# Antibody Fv variants against ferrous iron transport protein A

The target was ferrous iron transport protein A from Eubacteriales.

Target sequence: MKENLHATKKANALCDLKKGQFGCVNGLDSSEGMNRRLQDIGLIEGTTVECVQLSPGGELAAYLVRGAVMALRTEDAAKVYINKM

Starting Fv, numbered sequentially along each chain: VH: DVQLQESGPSLVKPSQTLSLTCSVTGDSITNNAWSWIRKFPGNRLEYMGFVFNERNIFYNPSLKSRISITRDTSKNQYYLDLNSVTTEDTATYYCANLAFDYWGQGTLVTVSA VL: DIVLTQSPATLSVTPGNSVSLSCRASQSLYIALHWYQQKSHESPRLLIKYASELQSGIPSRFSGSGSGTDFTLSINSVETEDFGMYFCQQRHTEPWTFGGGTKLEIK

Folding the sequences together gives this model.
């Protein structure tokens, strides 16, 4: 939901994290099915996420969420809203 | 640029609350999450927890009933309170940011009668 | 909690020789394993992040390798300033944990 991005100062998307940076999830704006999938693996409001690796081309990144590593395409990570930590 | 410095008592009696302050200069504390770490005699390190804001706080489960980490953005400081201490809480306490690339110099706290 | 086992506990070395320090994790960390140096009366200093990435300002004689459960810190041609404690640390699963350390001392 795009209101989450506009409602917070310094709101960023998950794809804005560089390797070694942390974010705190503050909303999801994907399809209903994708949102549920992301929530099931721990991307819920208040969760700390770390960017642990970026692909050479910048199209994918690996994120560490509650002990699970997941790769997300930039277009999907752009719909996960965070506060940079 | 960013500097952290711990302050507080060096001696605390058993059953009391250990209270420490970390003063942050060179950046606003609202731009990071901030940690407490301690090092016991014998070189064992323990991650105690972090504060980001009032909704995003983590405490090590081993300390959950005794620990509180808070911040005061107007003073650019964050705090550790550890309740009901015993001699086993004797350690050097460090403040650090979440990524651990900035550390305070550490402060030794001895818990003794 | 994830247990990190460092070996050896103490490593004696003559300056100029090379050494390797081991860190073994109780479960897979992917690459979320970091190395710190701590000298007497100092705060820990980040050397290697994400198993193999050299931190800015750290001499190139330090290197890291490994993934999963087995990680190695290597020091090529040890210098006198390198003596001290070395800790591995995982940030894969909370609570984040440290290894017990390896003391690097002059032989």
């Amino acid at each position: 939901m795009k209101e989450n991005l506009h409602a917070t100062k310094k709101a960023n998307a998950l794809c804005d994290l560089k390797k070694g940076q942390f974010g705190c999830v503050n909303g999801l704006d994907s399809s209903e099915g994708m949102n549920r999938r992301l929530q099931d693996i721990g991307l819920i409001e208040g969760t700390t996420v770390e960017c642990v690796q970026l692909s050479p081309g910048g199209e994918l990144a690996a994120y560490l969420v509650r002990g699970a590593v997941m790769a997300l395409r930039t277009e999907d990570a752009a719909k996960v809203y965070i506060n940079k930590m | 640029d960013v500097q952290l410095q711990e302050s507080g008592p060096s001696l605390v009696k058993p059953s009391q609350t250990l209270s420490l302050t970390c003063s942050v200069t060179g950046d606003s504390i609202t731009n990071n999450a901030w940690s407490w770490i301690r090092k016991f005699p014998g070189n064992r390190l323990e991650y105690m927890g972090f504060v980001f804001n009032e909704r995003n706080i983590f405490y090590n489960p081993s300390l959950k009933s005794r620990i509180s980490i808070t911040r005061d953005t107007s003073k650019n400081q964050y705090y550790l309170d550890l309740n009901s201490v015993t001699t086993e809480d004797t350690a050097t306490y460090y403040c650090a940011n979440l990524a651990f690339d900035y550390w305070g110099q550490g402060t030794l706290v001895t818990v003794s009668a | 909690d994830i247990v990190l086992t460092q070996s050896p506990a103490t490593l004696s070395v003559t300056p100029g020789n090379s050494v390797s320090l081991s860190c073994r994790a109780s479960q897979s960390l992917y690459i979320a394993l970091h190395w710190y140096q701590q000298k007497s009366h100092e705060s820990p200093r980040l050397l290697i992040k994400y198993a193999s990435e050299l931190q800015s300002g750290i001499p190139s004689r330090f290197s890291g390798s490994g993934s999963g459960t087995d990680f190695t810190l290597s020091i090529n041609s040890v210098e006198t300033e390198d003596f001290g404690m070395y800790f591995c640390q995982q940030r894969h699963t909370e609570p984040w944990t440290f290894g017990g350390g390896t003391k690097l001392e002059i032989k």

All structures and changes in binding were computational predictions, and none was checked by experiment.

## 1. Heavy-chain F52I

Heavy-chain F52I was predicted to diminish binding sharply relative to the starting design, which remained the current lead. The phenylalanine had rested against target C24, N83 and M85. The variant could not be placed reliably, perhaps because isoleucine cannot cover this patch as a flat ring does.

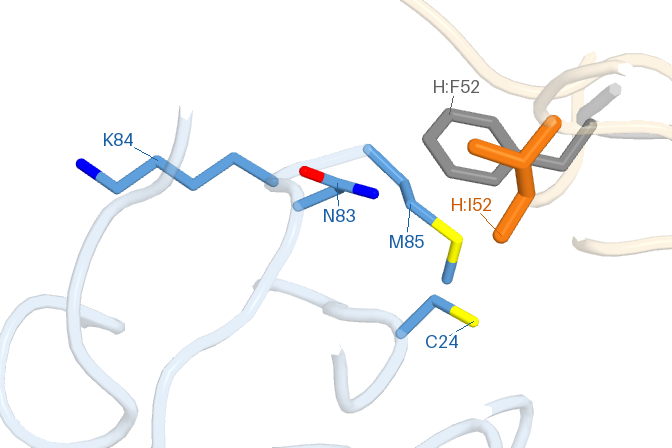
Heavy-chain F52I beside target C24, N83, K84 and M85, with the old side chain gray, the new one orange and target residues blue. Throughout, dashed lines are the polar contacts of just the one model drawn; the text follows the consensus of the predictions, so the two can differ.

## 2. Light-chain I31E

Light-chain I31E was predicted to be very harmful. The isoleucine had only grazed target V52 and Q53, and no dependable complex emerged with glutamate. A charge may be poorly tolerated beside that nonpolar valine.

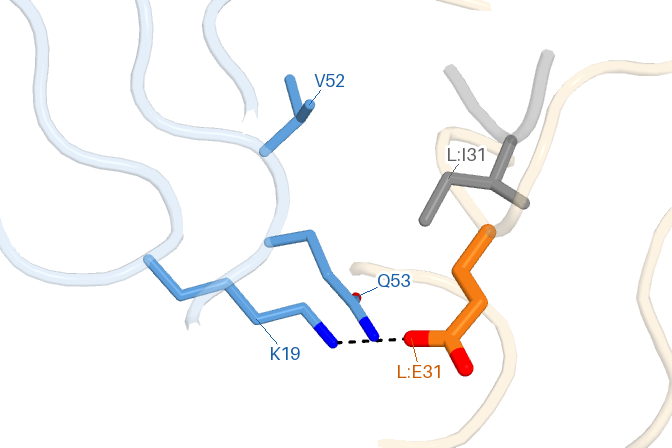
Light-chain I31E near target K19, V52 and Q53.

## 3. Heavy-chain F52Y + light-chain Y30F

Heavy-chain F52Y + light-chain Y30F was predicted to be harmless but offered no gain and was not kept. Heavy-chain Y52 still packed against target C24 and M85, trading the N83 contact for a hydrogen bond to the K84 backbone. Light-chain F30 retained target V52 and V69 but lost the hydrogen bond to Q53. Both rings apparently did much the same work, although opposing effects could have cancelled.

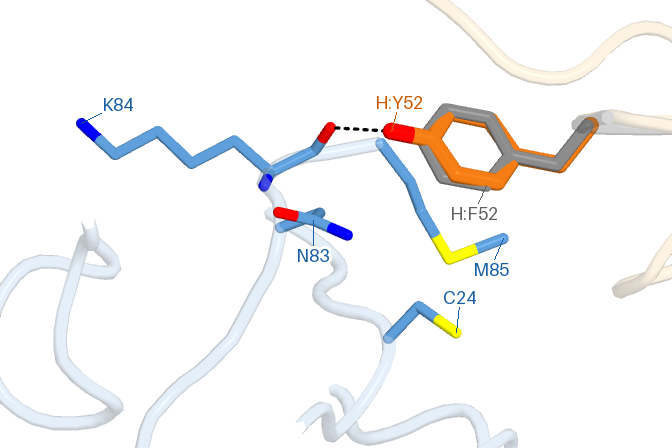
Heavy-chain F52Y with target C24, N83, K84 and M85.

## 4. Heavy-chain F52W + L98H

Heavy-chain F52W + L98H was predicted to diminish binding greatly. F52 had covered target C24, N83 and M85, while L98 had met target F22. The new contacts were uncertain, and the bulk of tryptophan, the polarity of histidine or both could have been responsible.

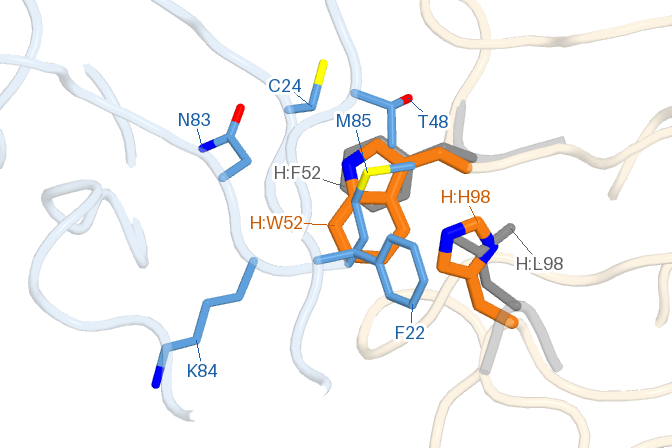
Heavy-chain F52W + L98H overlaid on the earlier pose, with target F22, C24, N83 and M85.

## 5. Light-chain Y30G

Light-chain Y30G was predicted to be highly harmful. Tyrosine had packed against target V52 and V69 and hydrogen-bonded to Q53. No clear binding mode remained, plausibly because glycine removed the ring and loosened the loop.

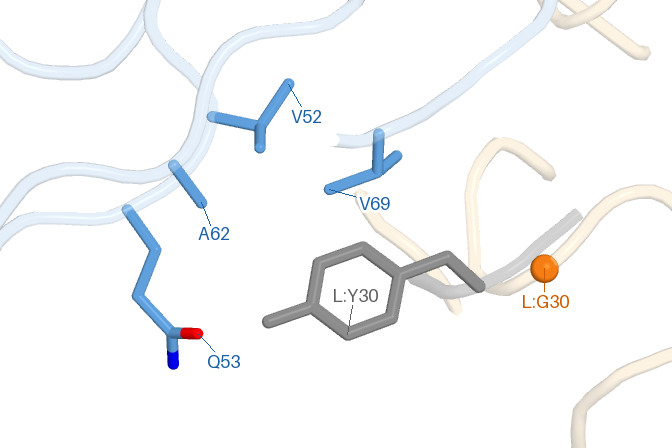
Light-chain Y30G beside target V52, Q53, A62 and V69.

## 6. Heavy-chain L98Y

Heavy-chain L98Y was predicted to be harmful, though less so than the earlier losses. Leucine had made a nonpolar contact with target F22. Tyrosine could not be positioned with confidence and may have been too large or polar.

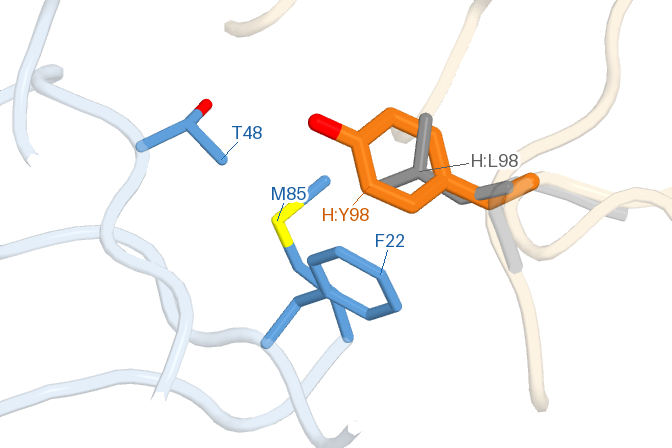
Heavy-chain L98Y near target F22, T48 and M85.

## 7. Heavy-chain N56D + L98W

Heavy-chain N56D + L98W was predicted to diminish binding severely. N56 had lain against target C24 and L98 against target F22, but the variant's arrangement was unresolved. The loss fitted a poor tolerance for rings at position 98, although the new charge at 56 could also have mattered.

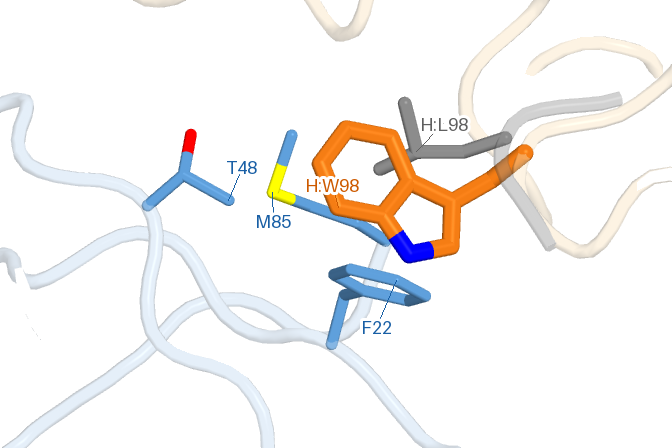
Heavy-chain L98W superimposed on the earlier pose, with target F22, T48 and M85.

## 8. Heavy-chain A33V

Heavy-chain A33V was predicted to be very harmful. Alanine had packed against target M85, with a hydrogen bond joining their backbones. Valine gave no trustworthy model, and its branched side chain probably crowded this close approach.

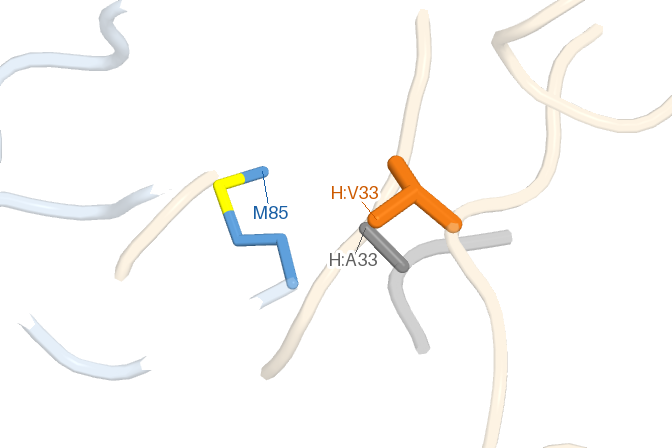
Heavy-chain A33V next to target M85.

## 9. Light-chain A32M + R91G

Light-chain A32M + R91G was predicted to diminish binding markedly. A32 had just reached target L64, and R91 had formed a salt bridge with target E50. Glycine cannot make that bridge, but with two edits and no reliable structure, the cause remained open.

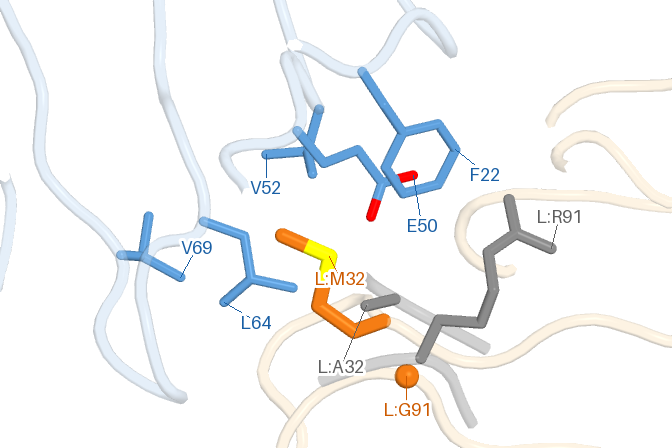
Light-chain A32M + R91G overlaid on the earlier pose, with target F22, E50, V52, L64 and V69.

## 10. Heavy-chain A99K

Heavy-chain A99K was predicted to be harmless, and the current lead was unchanged. Lysine packed against target F22, which alanine had only brushed. The added contact brought no evident benefit.

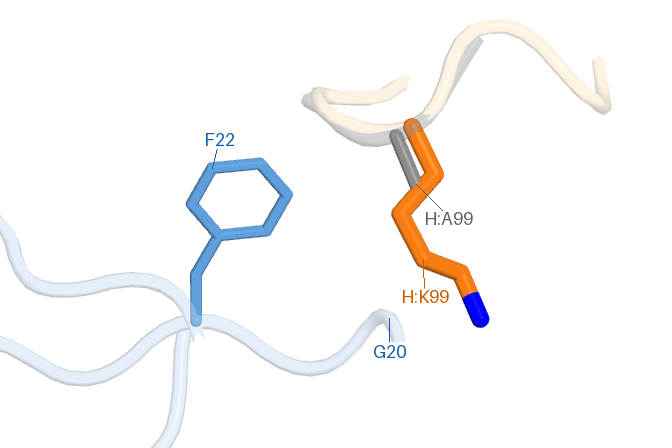
Heavy-chain A99K beside target G20 and F22.

## 11. Heavy-chain F50K

Heavy-chain F50K was predicted to be strongly harmful. The ring had rested on target M85, whereas the lysine's placement was uncertain. A charged side chain was probably a poor partner for the nonpolar methionine.

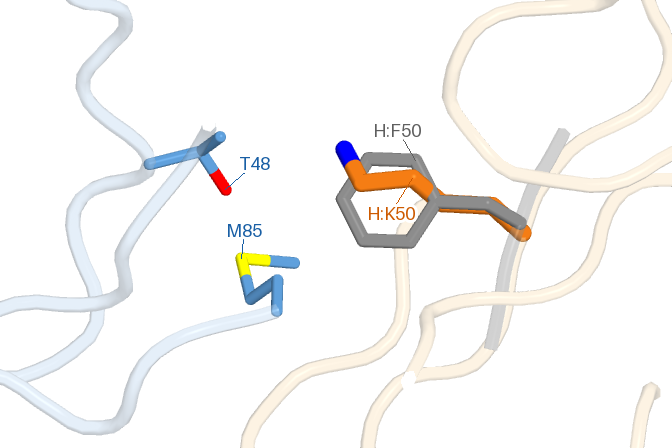
Heavy-chain F50K with target T48 and M85.

## 12. Light-chain I31V

Light-chain I31V was predicted to diminish binding. Isoleucine had lightly touched target V52 and Q53, and valine yielded no convincing complex. Such marginal contacts did not explain the cost of removing one carbon.

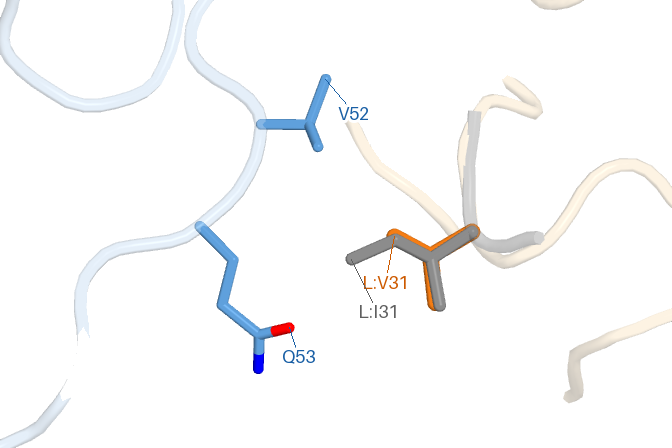
Light-chain I31V near target V52 and Q53.

## 13. Heavy-chain R55T + light-chain Y50N

Heavy-chain R55T + light-chain Y50N was predicted to be very harmful. The arginine had formed a salt bridge with target E45. The tyrosine had covered target K19, G20, E50 and V52, hydrogen-bonding to E50 and the G20 backbone. New contacts could not be assigned, and losing either the charge or the ring could have contributed.

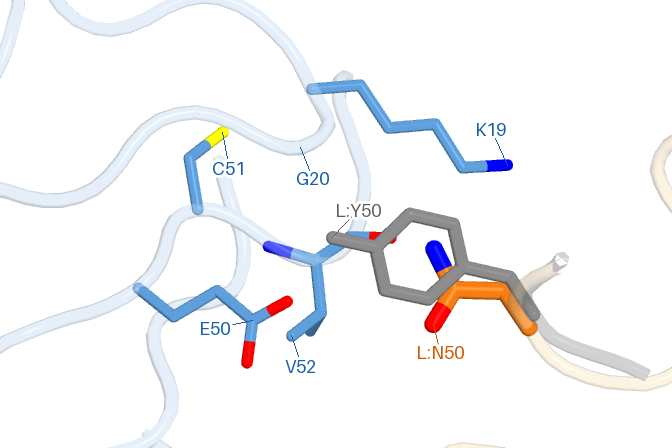
Light-chain Y50N laid over the earlier pose, with target K19, G20, E50 and V52.

## 14. Light-chain Y30F + A51V

Light-chain Y30F + A51V was predicted to boost binding, and the variant became the current lead. F30 stayed against target V52 and V69 without the hydrogen bond to Q53. Neither residue at position 51 touched the target consistently, but light-chain I31 now packed on target V52. Valine may have repositioned the neighbouring loop, although neither edit was tested alone.

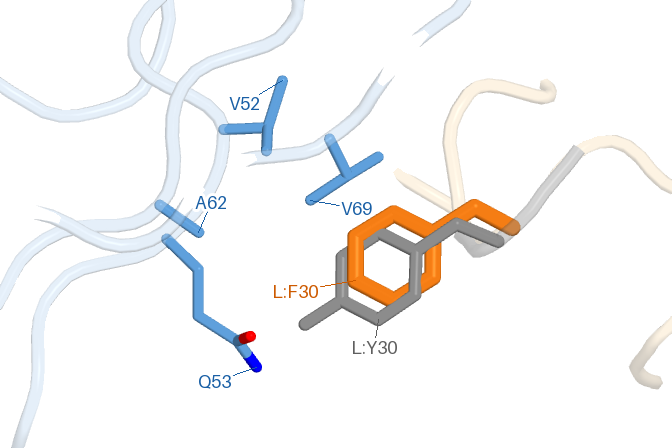
Light-chain Y30F with target V52, Q53, A62 and V69.

## 15. Light-chain A32L

Added to the current lead, light-chain A32L was predicted to be helpful and was kept. Alanine had scarcely reached target L64, whereas leucine packed against both V52 and L64. Light-chain H92 lost its packing and backbone-to-backbone hydrogen bond with target G67, and light-chain W96 lost its packing with target F22. Better filling of the hydrophobic patch apparently outweighed these losses.

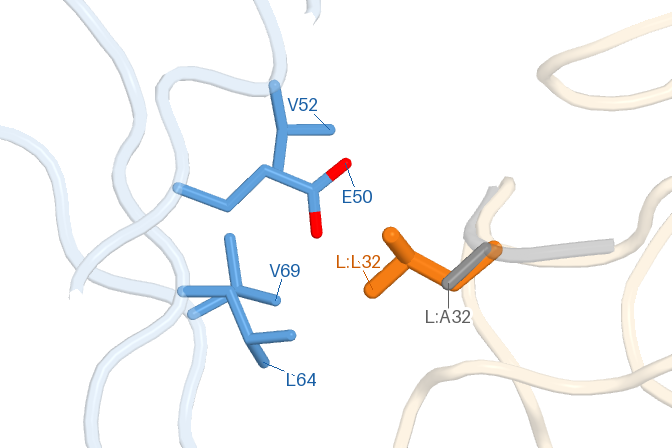
Light-chain A32L among target E50, V52, L64 and V69.

## 16. Light-chain H92L

Light-chain H92L was predicted to boost binding further and was carried forward. Histidine had by then only skimmed target L64 and G67, and leucine added an equally light touch on V69. Light-chain F30 and I31 ceased to pack on target V52. The contacts did not readily explain the gain, though leucine may better suit these nonpolar surroundings.

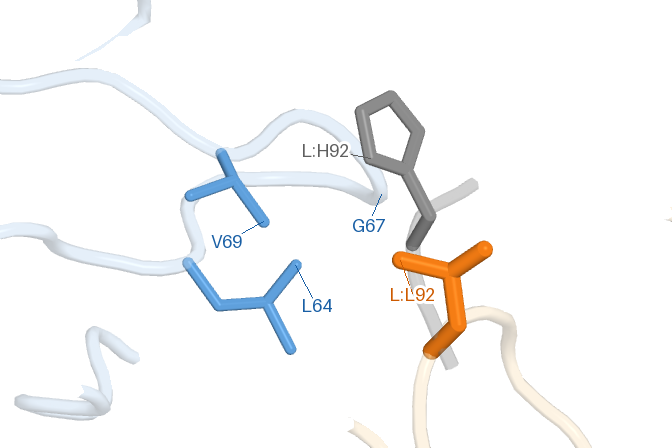
Light-chain H92L beside target L64, G67 and V69.

## 17. Light-chain R91F

Light-chain R91F was predicted to diminish binding greatly and was discarded. In the current lead, arginine made only glancing contact with target F22, E50 and L64, while phenylalanine packed on F22 alone. A positive charge near target E50 may have mattered even without a steady salt bridge, consistent with the variant containing R91G.

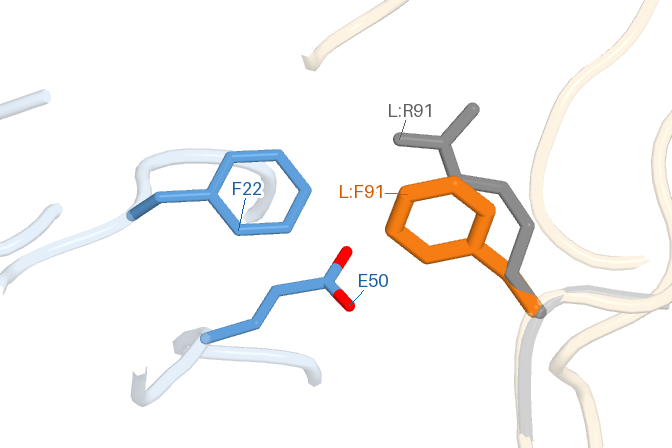
Light-chain R91F near target F22 and E50.

## Final design and target preferences

The best design was variant 16, carrying light-chain Y30F + A32L + A51V + H92L. It was predicted to bind far better than the start, and its interface was modelled with confidence.

Final sequence: VH: DVQLQESGPSLVKPSQTLSLTCSVTGDSITNNAWSWIRKFPGNRLEYMGFVFNERNIFYNPSLKSRISITRDTSKNQYYLDLNSVTTEDTATYYCANLAFDYWGQGTLVTVSA VL: DIVLTQSPATLSVTPGNSVSLSCRASQSLFILLHWYQQKSHESPRLLIKYVSELQSGIPSRFSGSGSGTDFTLSINSVETEDFGMYFCQQRLTEPWTFGGGTKLEIK

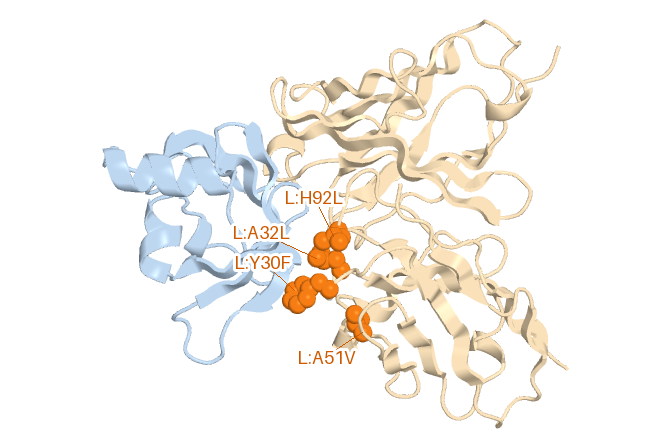
The final complex, with the target pale blue, the binder pale orange and side chains that differ from the start as orange spheres.

On the heavy chain, the predictions favored a small A33 backbone-bonded to target M85, a nonpolar ring at 50 against the same methionine, and phenylalanine or possibly tyrosine at 52 over target C24 and N83 to M85. Aliphatic L98 suited target F22 and M85. In the final model, polar N56 touched target C24 and hydrogen-bonded to T48 and the G46 backbone, while R55 no longer formed its salt bridge.

On the light chain, they favored hydrophobic side chains around target V52, L64 and V69: a ring at 30, isoleucine at 31 and leucines at 32 and 92, with V51 accompanying F30. The target's charged residues were met by Y50, which lay across target K19, G20, E50 and V52 and hydrogen-bonded to E50, and by E53, which formed a salt bridge with target K19. Arginine remained preferred at 91.

The predictions argued against extra bulk at heavy-chain 33, rings at heavy-chain 98, lysine at heavy-chain 50, glutamate or valine at light-chain 31, and removal of the interface's phenylalanine and tyrosine rings. Overall, they favored extending nonpolar coverage of the target's valine and leucine patch while preserving the close fit at M85 and the charged partners near K19 and E50.